The target is the lasso peptide biosynthesis B2 protein from Alphaproteobacteria.

Target sequence: MGTSLLIRVLGMQRSIGIVWWISARFPAPPLAASTDSLAERQARVIAAVAERLPRRPTCLPRALVLAGLLRRRRRVAELCVGARVAGGFGAHAWVEVDGRPVHEEADPASRYGCLWRLPTIGR

Starting minibinder: MEIDRYIERLFRATTSEEAKRVAREYVESARRSGASLEEVFRAPMTKLLELGLFDKAEALFAAVSQ

Predicted starting complex, target first:
């Protein structure tokens, strides 16, 4: 389910609304792994899948799919969207678990002012 | 005010391709005029996300990522 959902969403670059609806409608069974461990593992799978796509998705659909997978398993996380606070303009999207970014080489908050957060639990 | 007019154009877009085109035009116009892209991105992106217009938010995000 997760890999199939991942391929469909990443390859099609579907909207946030579709991912969020699917994640609420089709919950996944509980899993024993910690949210940090699960998020890191799923981020690596998403990265590997993204590298094999004909058009590589930007960070927004990648972060969205990760957030959606965590939401399906009712894990607390946030999808974050930010913009560069210094230098030339840039935008970035990432996922945080317990305030920590997942699968990022550098802390995104050091480069990007956060504009918006979407929690996996709630709406 | 100009941000509100831009968002209104995106809101009225009826297809994903129209939303992408409108978003690209807006960003190109801002770049040519030397406008602060942070300002022209931040306010409309926040508004689109708050209103739940996610397909249009993705169009704007993609336009600034080119």
């Amino acid at each position: 389910m997760g890999t199939s959902l991942l391929i469909r969403v990443l390859g099609m670059q579907r909207s946030i609304g579709i991912v969020w609806w699917i994640s609420a409608r089709f919950p996944a069974p509980p899993l024993a792994a910690s949210t940090d461990s699960l998020a890191e593992r799923q981020a690596r799978v998403i990265a590997a899948v993204a590298e094999r796509l004909p058009r590589r998705p930007t960070c927004l659909p990648r972060a969205l799919v990760l957030a959606g997978l965590l939401r399906r398993r009712r894990r607390v996380a946030e999808l974050c969207v930010g913009a560069r606070v210094a230098g030339g303009f840039g935008a970035h999207a990432w996922v945080e678990v317990d305030g920590r970014p997942v699968h990022e080489e550098a802390d995104p908050a050091s480069r990007y002012g956060c504009l918006w957060r979407l929690p996996t639990i709630g709406r | 005010m100009e941000i509100d007019r831009y968002i209104e154009r995106l809101f009225r877009a009826t297809t994903s391709e129209e939303a992408k085109r409108v978003a690209r035009e807006y960003v190109e116009s801002a770049r040519r005029s030397g406008a602060s892209l942070e300002e022209v991105f931040r306010a409309p992106m926040t508004k689109l996300l708050e209103l739940g217009l996610f397909d249009k938010a993705e169009a704007l995000f993609a336009a600034v990522s080119q």

All structures and effects described here come from computation, not from experiments.

## Trial 1: position 41

Glutamine in place of the binder's Phe41 is predicted to diminish binding sharply. In the starting design, our first template, this helix 3 ring rests against target Ala83, Phe89, Ala91 and Leu115. The variant has no reliable pose, probably because a polar amide suits that greasy patch poorly.

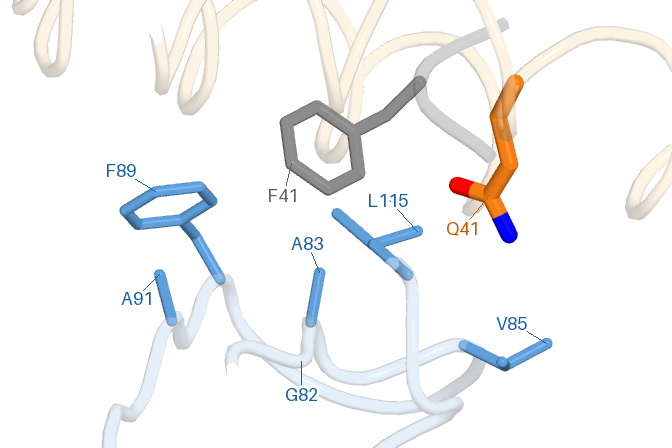
Glutamine in place of Phe41 near target Ala83, Phe89, Ala91 and Leu115, with the old side chain gray, the new one orange and target residues blue. Dashes in these pictures mark polar contacts in a single prediction; the discussion ignores those that don't recur across predictions.

## Trial 2: positions 41 and 55

Methionine in place of Phe41, with alanine in place of Asp55, is predicted to diminish binding. Methionine is nonpolar but lacks the flat ring, while Asp55, on helix 4, only grazes target Ser15 in the template. The variant's placement is uncertain, and either replacement could be responsible.

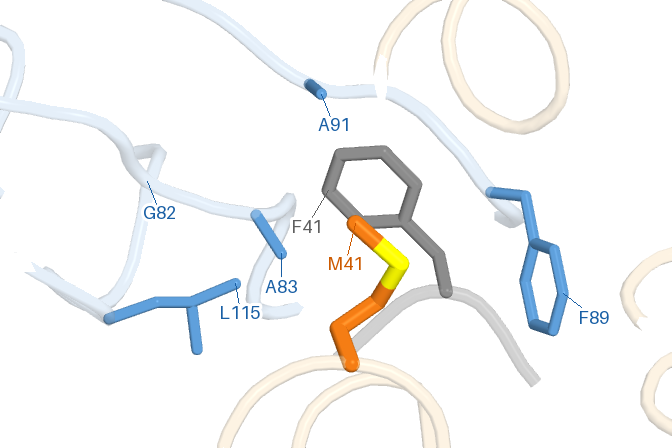
Methionine in place of Phe41 near target Ala83, Phe89, Ala91 and Leu115.

## Trial 3: positions 42 and 61

With glutamine in place of both Arg42 and Phe61, predicted binding diminishes greatly. Arg42 lies against target Leu115, and Phe61 nestles among target Cys59, Leu60, Val81, Ala91, His92 and Ala93. No dependable pose remains. Putting an amide in that largely nonpolar pocket may be costly, but the replacements cannot be separated.

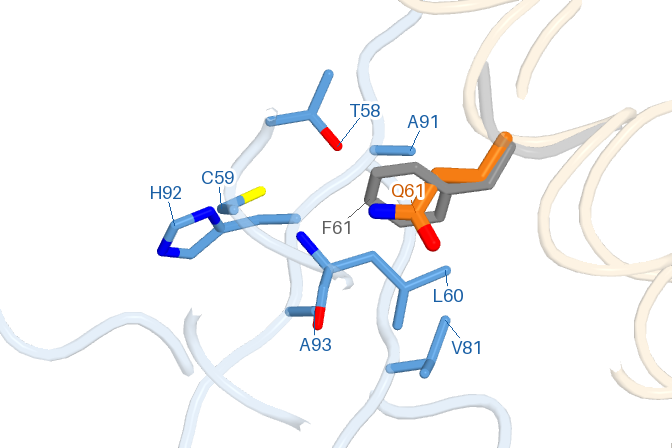
Glutamine in place of Phe61, overlaid on the template's pose, near target Cys59, Leu60, Ala91 and His92.

## Trial 4: positions 45 and 64

Tyrosine in place of Met45 and serine in place of Val64 are together predicted to diminish binding severely. The original residues contact target Leu115 and Phe89, respectively. Tyrosine might crowd one site, or serine leave the other uncovered, but the pose is too uncertain to tell.

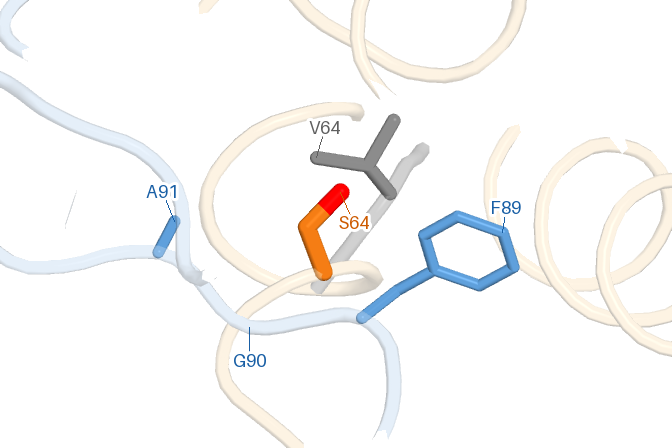
Serine in place of Val64 near target Phe89, Gly90 and Ala91.

## Trial 5: position 49

Threonine in place of Leu49 is predicted to diminish binding. Leucine reaches from helix 3 to target Trp116, and the variant has no well-defined placement. Shorter and more polar, threonine presumably fits the indole less well.

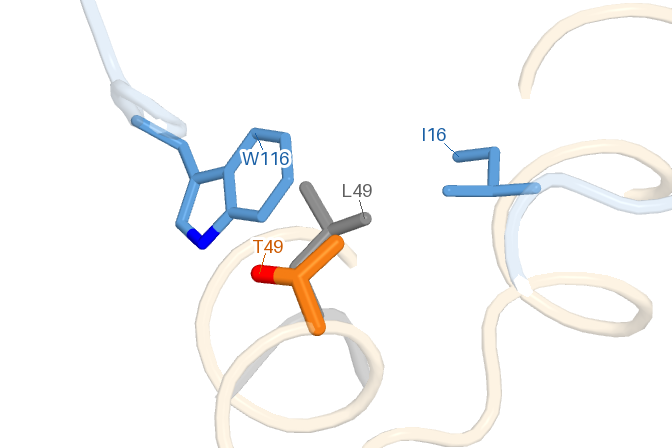
Threonine in place of Leu49, overlaid on the template's pose, near target Ile16 and Trp116.

## Trial 6: position 38

Leucine in place of Glu38 is predicted to boost binding greatly. Glutamate touches target Phe89, while leucine keeps that contact and adds Val85, likely giving these nonpolar loop residues a better partner than a carboxylate. Elsewhere, binder Phe54 gains target Trp20, and binder Asp55 hydrogen-bonds to the target's Ile16 backbone. This becomes the template.

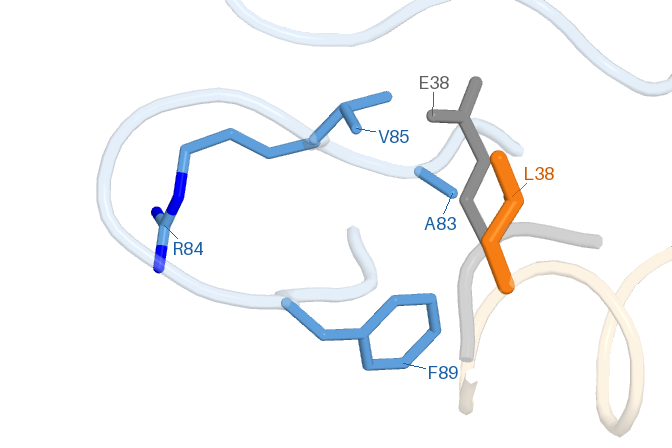
Leucine in place of Glu38 near target Val85 and Phe89.

## Trial 7: position 42

Predicted binding diminishes steeply with isoleucine in place of Arg42. Arginine's contact is with target Leu115, yet this hydrophobic substitute yields no trustworthy pose. Arginine's long, flexible stem or its charge may matter, though the contacts do not settle why.

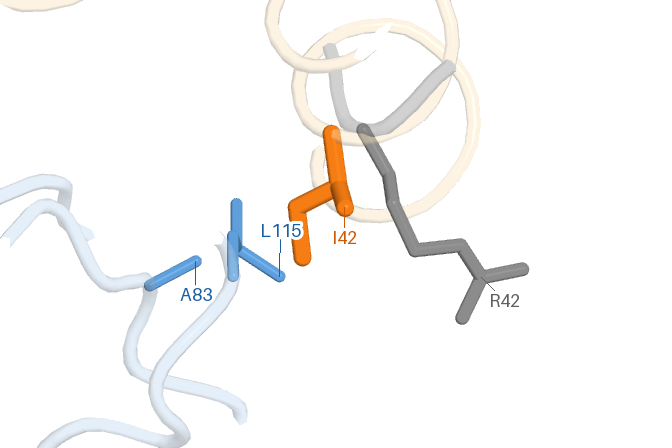
Isoleucine in place of Arg42, overlaid on the template's pose, near target Ala83 and Leu115.

## Trial 8: positions 37 and 41

Proline in place of Leu37, combined with methionine in place of Phe41, is predicted to diminish binding. Proline keeps target Phe89 and adds Arg84, while methionine holds Ala83, Ala91 and Leu115 but loses Phe89. Binder Leu38 and Val64 also leave Phe89, which now meets binder Val27 and Arg31. The rearrangement may be the cost, and either replacement could cause it.

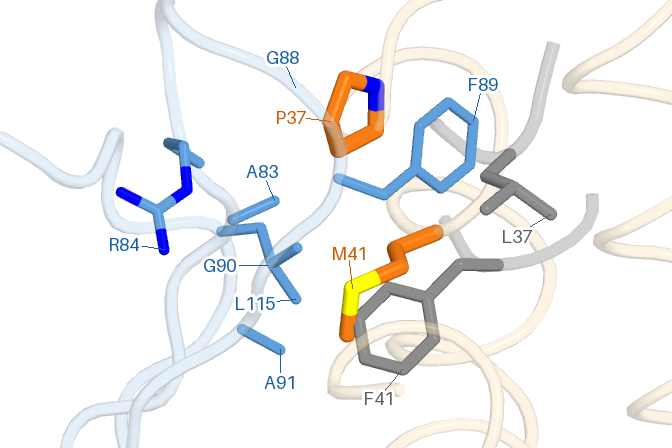
Proline in place of Leu37 and methionine in place of Phe41 near target Ala83, Arg84, Phe89 and Leu115.

## Trial 9: positions 37 and 54

Tyrosine in place of Leu37, with leucine in place of Phe54, is predicted to diminish binding drastically. Tyrosine extends beyond target Phe89 to Ala83, Arg84 and Gly88, hydrogen-bonding to the Arg84 backbone. Leucine retains target Ile16 and Gly17 but gives up Trp20, Leu64 and Leu118. The binder shifts, and its Asp55 loses the bond to target Ile16. The added contacts apparently do not compensate.

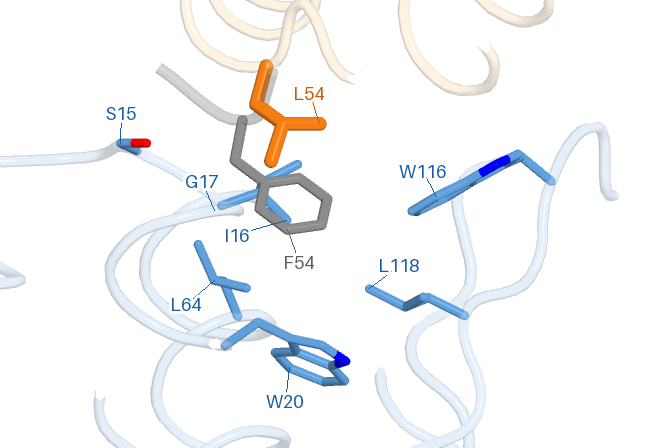
Leucine in place of Phe54 near target Ile16, Gly17, Trp20, Leu64 and Leu118.

## Trial 10: position 61

Leucine in place of Phe61 leaves predicted binding essentially unchanged. It keeps target Cys59 and Ala91 while losing Thr58, Leu60, His92 and Ala93. A smaller nonpolar side chain seems sufficient here, although the template retains phenylalanine.

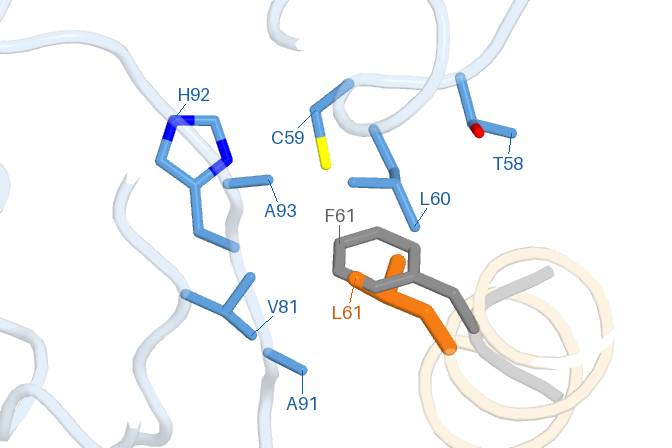
Leucine in place of Phe61 near target Cys59, Leu60, Ala91 and His92.

## Trial 11: positions 49 and 62

Introducing tyrosine in place of Leu49 and proline in place of Ala62 is predicted to diminish binding strongly. Leu49 sits against target Val81 and Trp116, while Ala62 just brushes target Thr58. The variant cannot be placed reliably. Tyrosine could be too bulky, and proline could disrupt helix 4.

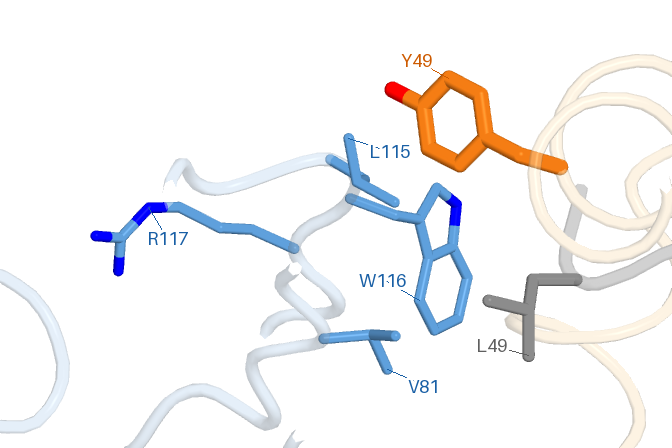
Tyrosine in place of Leu49, overlaid on the template's pose, near target Val81 and Trp116.

## Trial 12: position 65

Asparagine in place of Ser65 is predicted to boost binding. Serine, at the end of helix 4, makes no consistent target contact. The longer asparagine touches target Ala91 and hydrogen-bonds to its backbone, plausibly anchoring the helix to that strand. Binder Asp55 also gains a bond to the target's Gly17 backbone. The replacement joins the template.

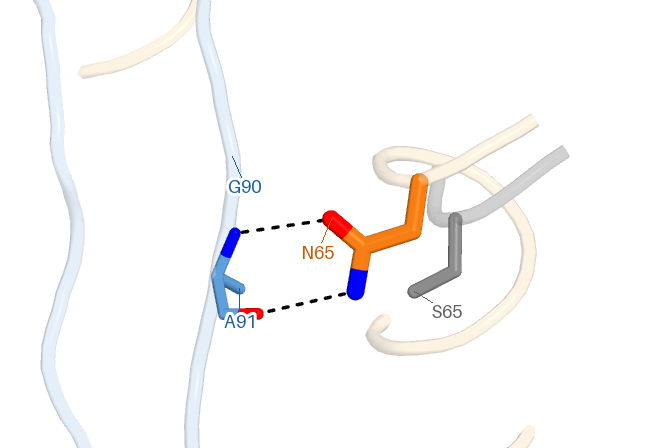
Asparagine in place of Ser65 near target Gly90 and Ala91.

## Trial 13: positions 58 and 62

Together, aspartate in place of Glu58 and threonine in place of Ala62 are predicted to boost binding. Aspartate preserves glutamate's contacts with target Ile16 and Pro61 and its hydrogen bond to target Thr58. Threonine skims that same Thr58, where alanine has no stable contact. Binder Phe54 trades target Leu118 for Trp21, and binder Asp55 loses its Gly17 bond. These modest shifts do not clearly explain the gain, and both replacements enter the template.

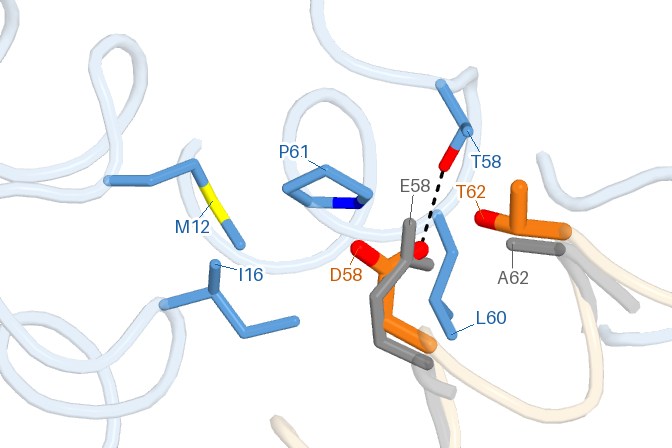
Aspartate in place of Glu58 and threonine in place of Ala62 near target Ile16, Thr58 and Pro61.

## Trial 14: positions 27 and 30

Aspartate in place of Val27, with arginine in place of Ala30, is predicted to diminish binding substantially. Neither helix 2 position holds a target contact before or after, though binder Phe54 loses target Trp21. The contacts explain little, but the new charges may disturb the binder's own core.

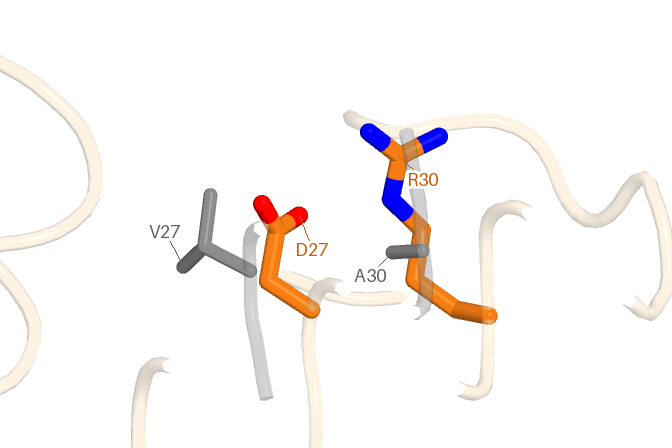
Aspartate in place of Val27 and arginine in place of Ala30, with no target residue near enough to draw.

## Trial 15: position 54

With threonine in place of Phe54, predicted binding diminishes sharply. Threonine keeps target Ile16 and Leu64 and hydrogen-bonds to the Gly17 backbone, but misses Trp20 and Trp21. Binder Asp55 also loses a hydrogen bond to target Ser15. As leucine also misses Trp20, reaching this aromatic surface probably takes a large side chain.

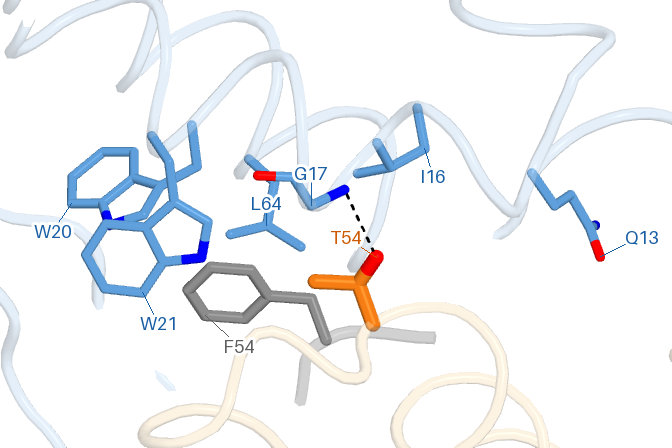
Threonine in place of Phe54 near target Ile16, Gly17, Trp20, Trp21 and Leu64.

## Trial 16: positions 30 and 37

Arginine in place of Ala30, paired with alanine in place of Leu37, is predicted to diminish binding heavily. Position 30 stays clear of the target, and alanine still touches target Phe89. However, Phe89 leaves binder Leu38 and Phe41 for Val27, Arg31 and Val40, and binder Phe54 loses target Trp21. Similar shifts at Phe89 accompany proline and tyrosine at 37, suggesting that leucine helps position it, though none is tested alone.

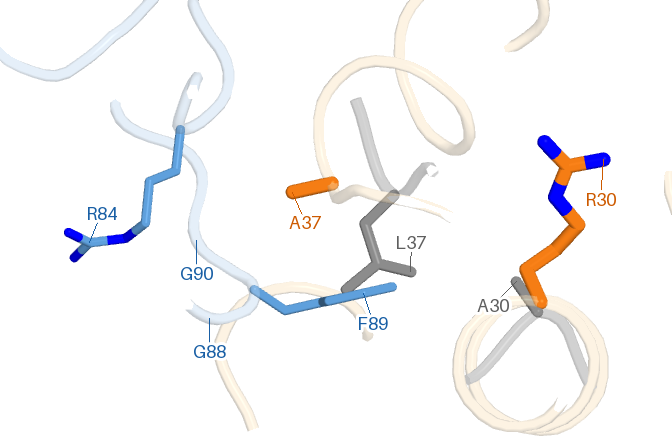
Alanine in place of Leu37 and arginine in place of Ala30, with the template overlaid on the new pose, near target Arg84 and Phe89.

## What this target wants

The best design comes from trial 13 and carries Leu38, Asp58, Thr62 and Asn65. It has a confidently modelled interface and is predicted to bind far better than the starting design.

Final minibinder: MEIDRYIERLFRATTSEEAKRVAREYVESARRSGASLLEVFRAPMTKLLELGLFDKADALFTAVNQ

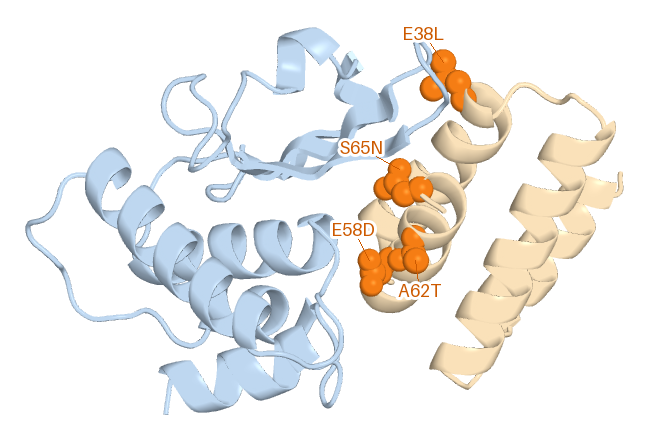
The final complex, with the target pale blue, the binder pale orange and side chains that differ from the start as orange spheres.

The predictions favor a nonpolar face on binder helices 3 and 4. Leu37, Leu38, Phe41 and Val64 gather around target Phe89, with Leu38 also covering Val85. Leu49 suits target Val81 and Trp116, and Arg42 is worth keeping beside target Leu115. Position 54 favors phenylalanine against the target's Trp20 and Trp21, whereas 61 accepts phenylalanine or leucine.

Polar binder residues fit where they have partners: Asp55 with target Ser15 and the Ile16 backbone, Asp58 (favored together with Thr62) with target Thr58, and Asn65 with the target's Ala91 backbone.

The predictions argue against glutamate at 38, glutamine at 41, isoleucine at 42 and threonine at 49 or 54. On the weaker evidence of paired replacements, they also discourage changing Leu37, putting proline in helix 4 and adding charges at 27 and 30.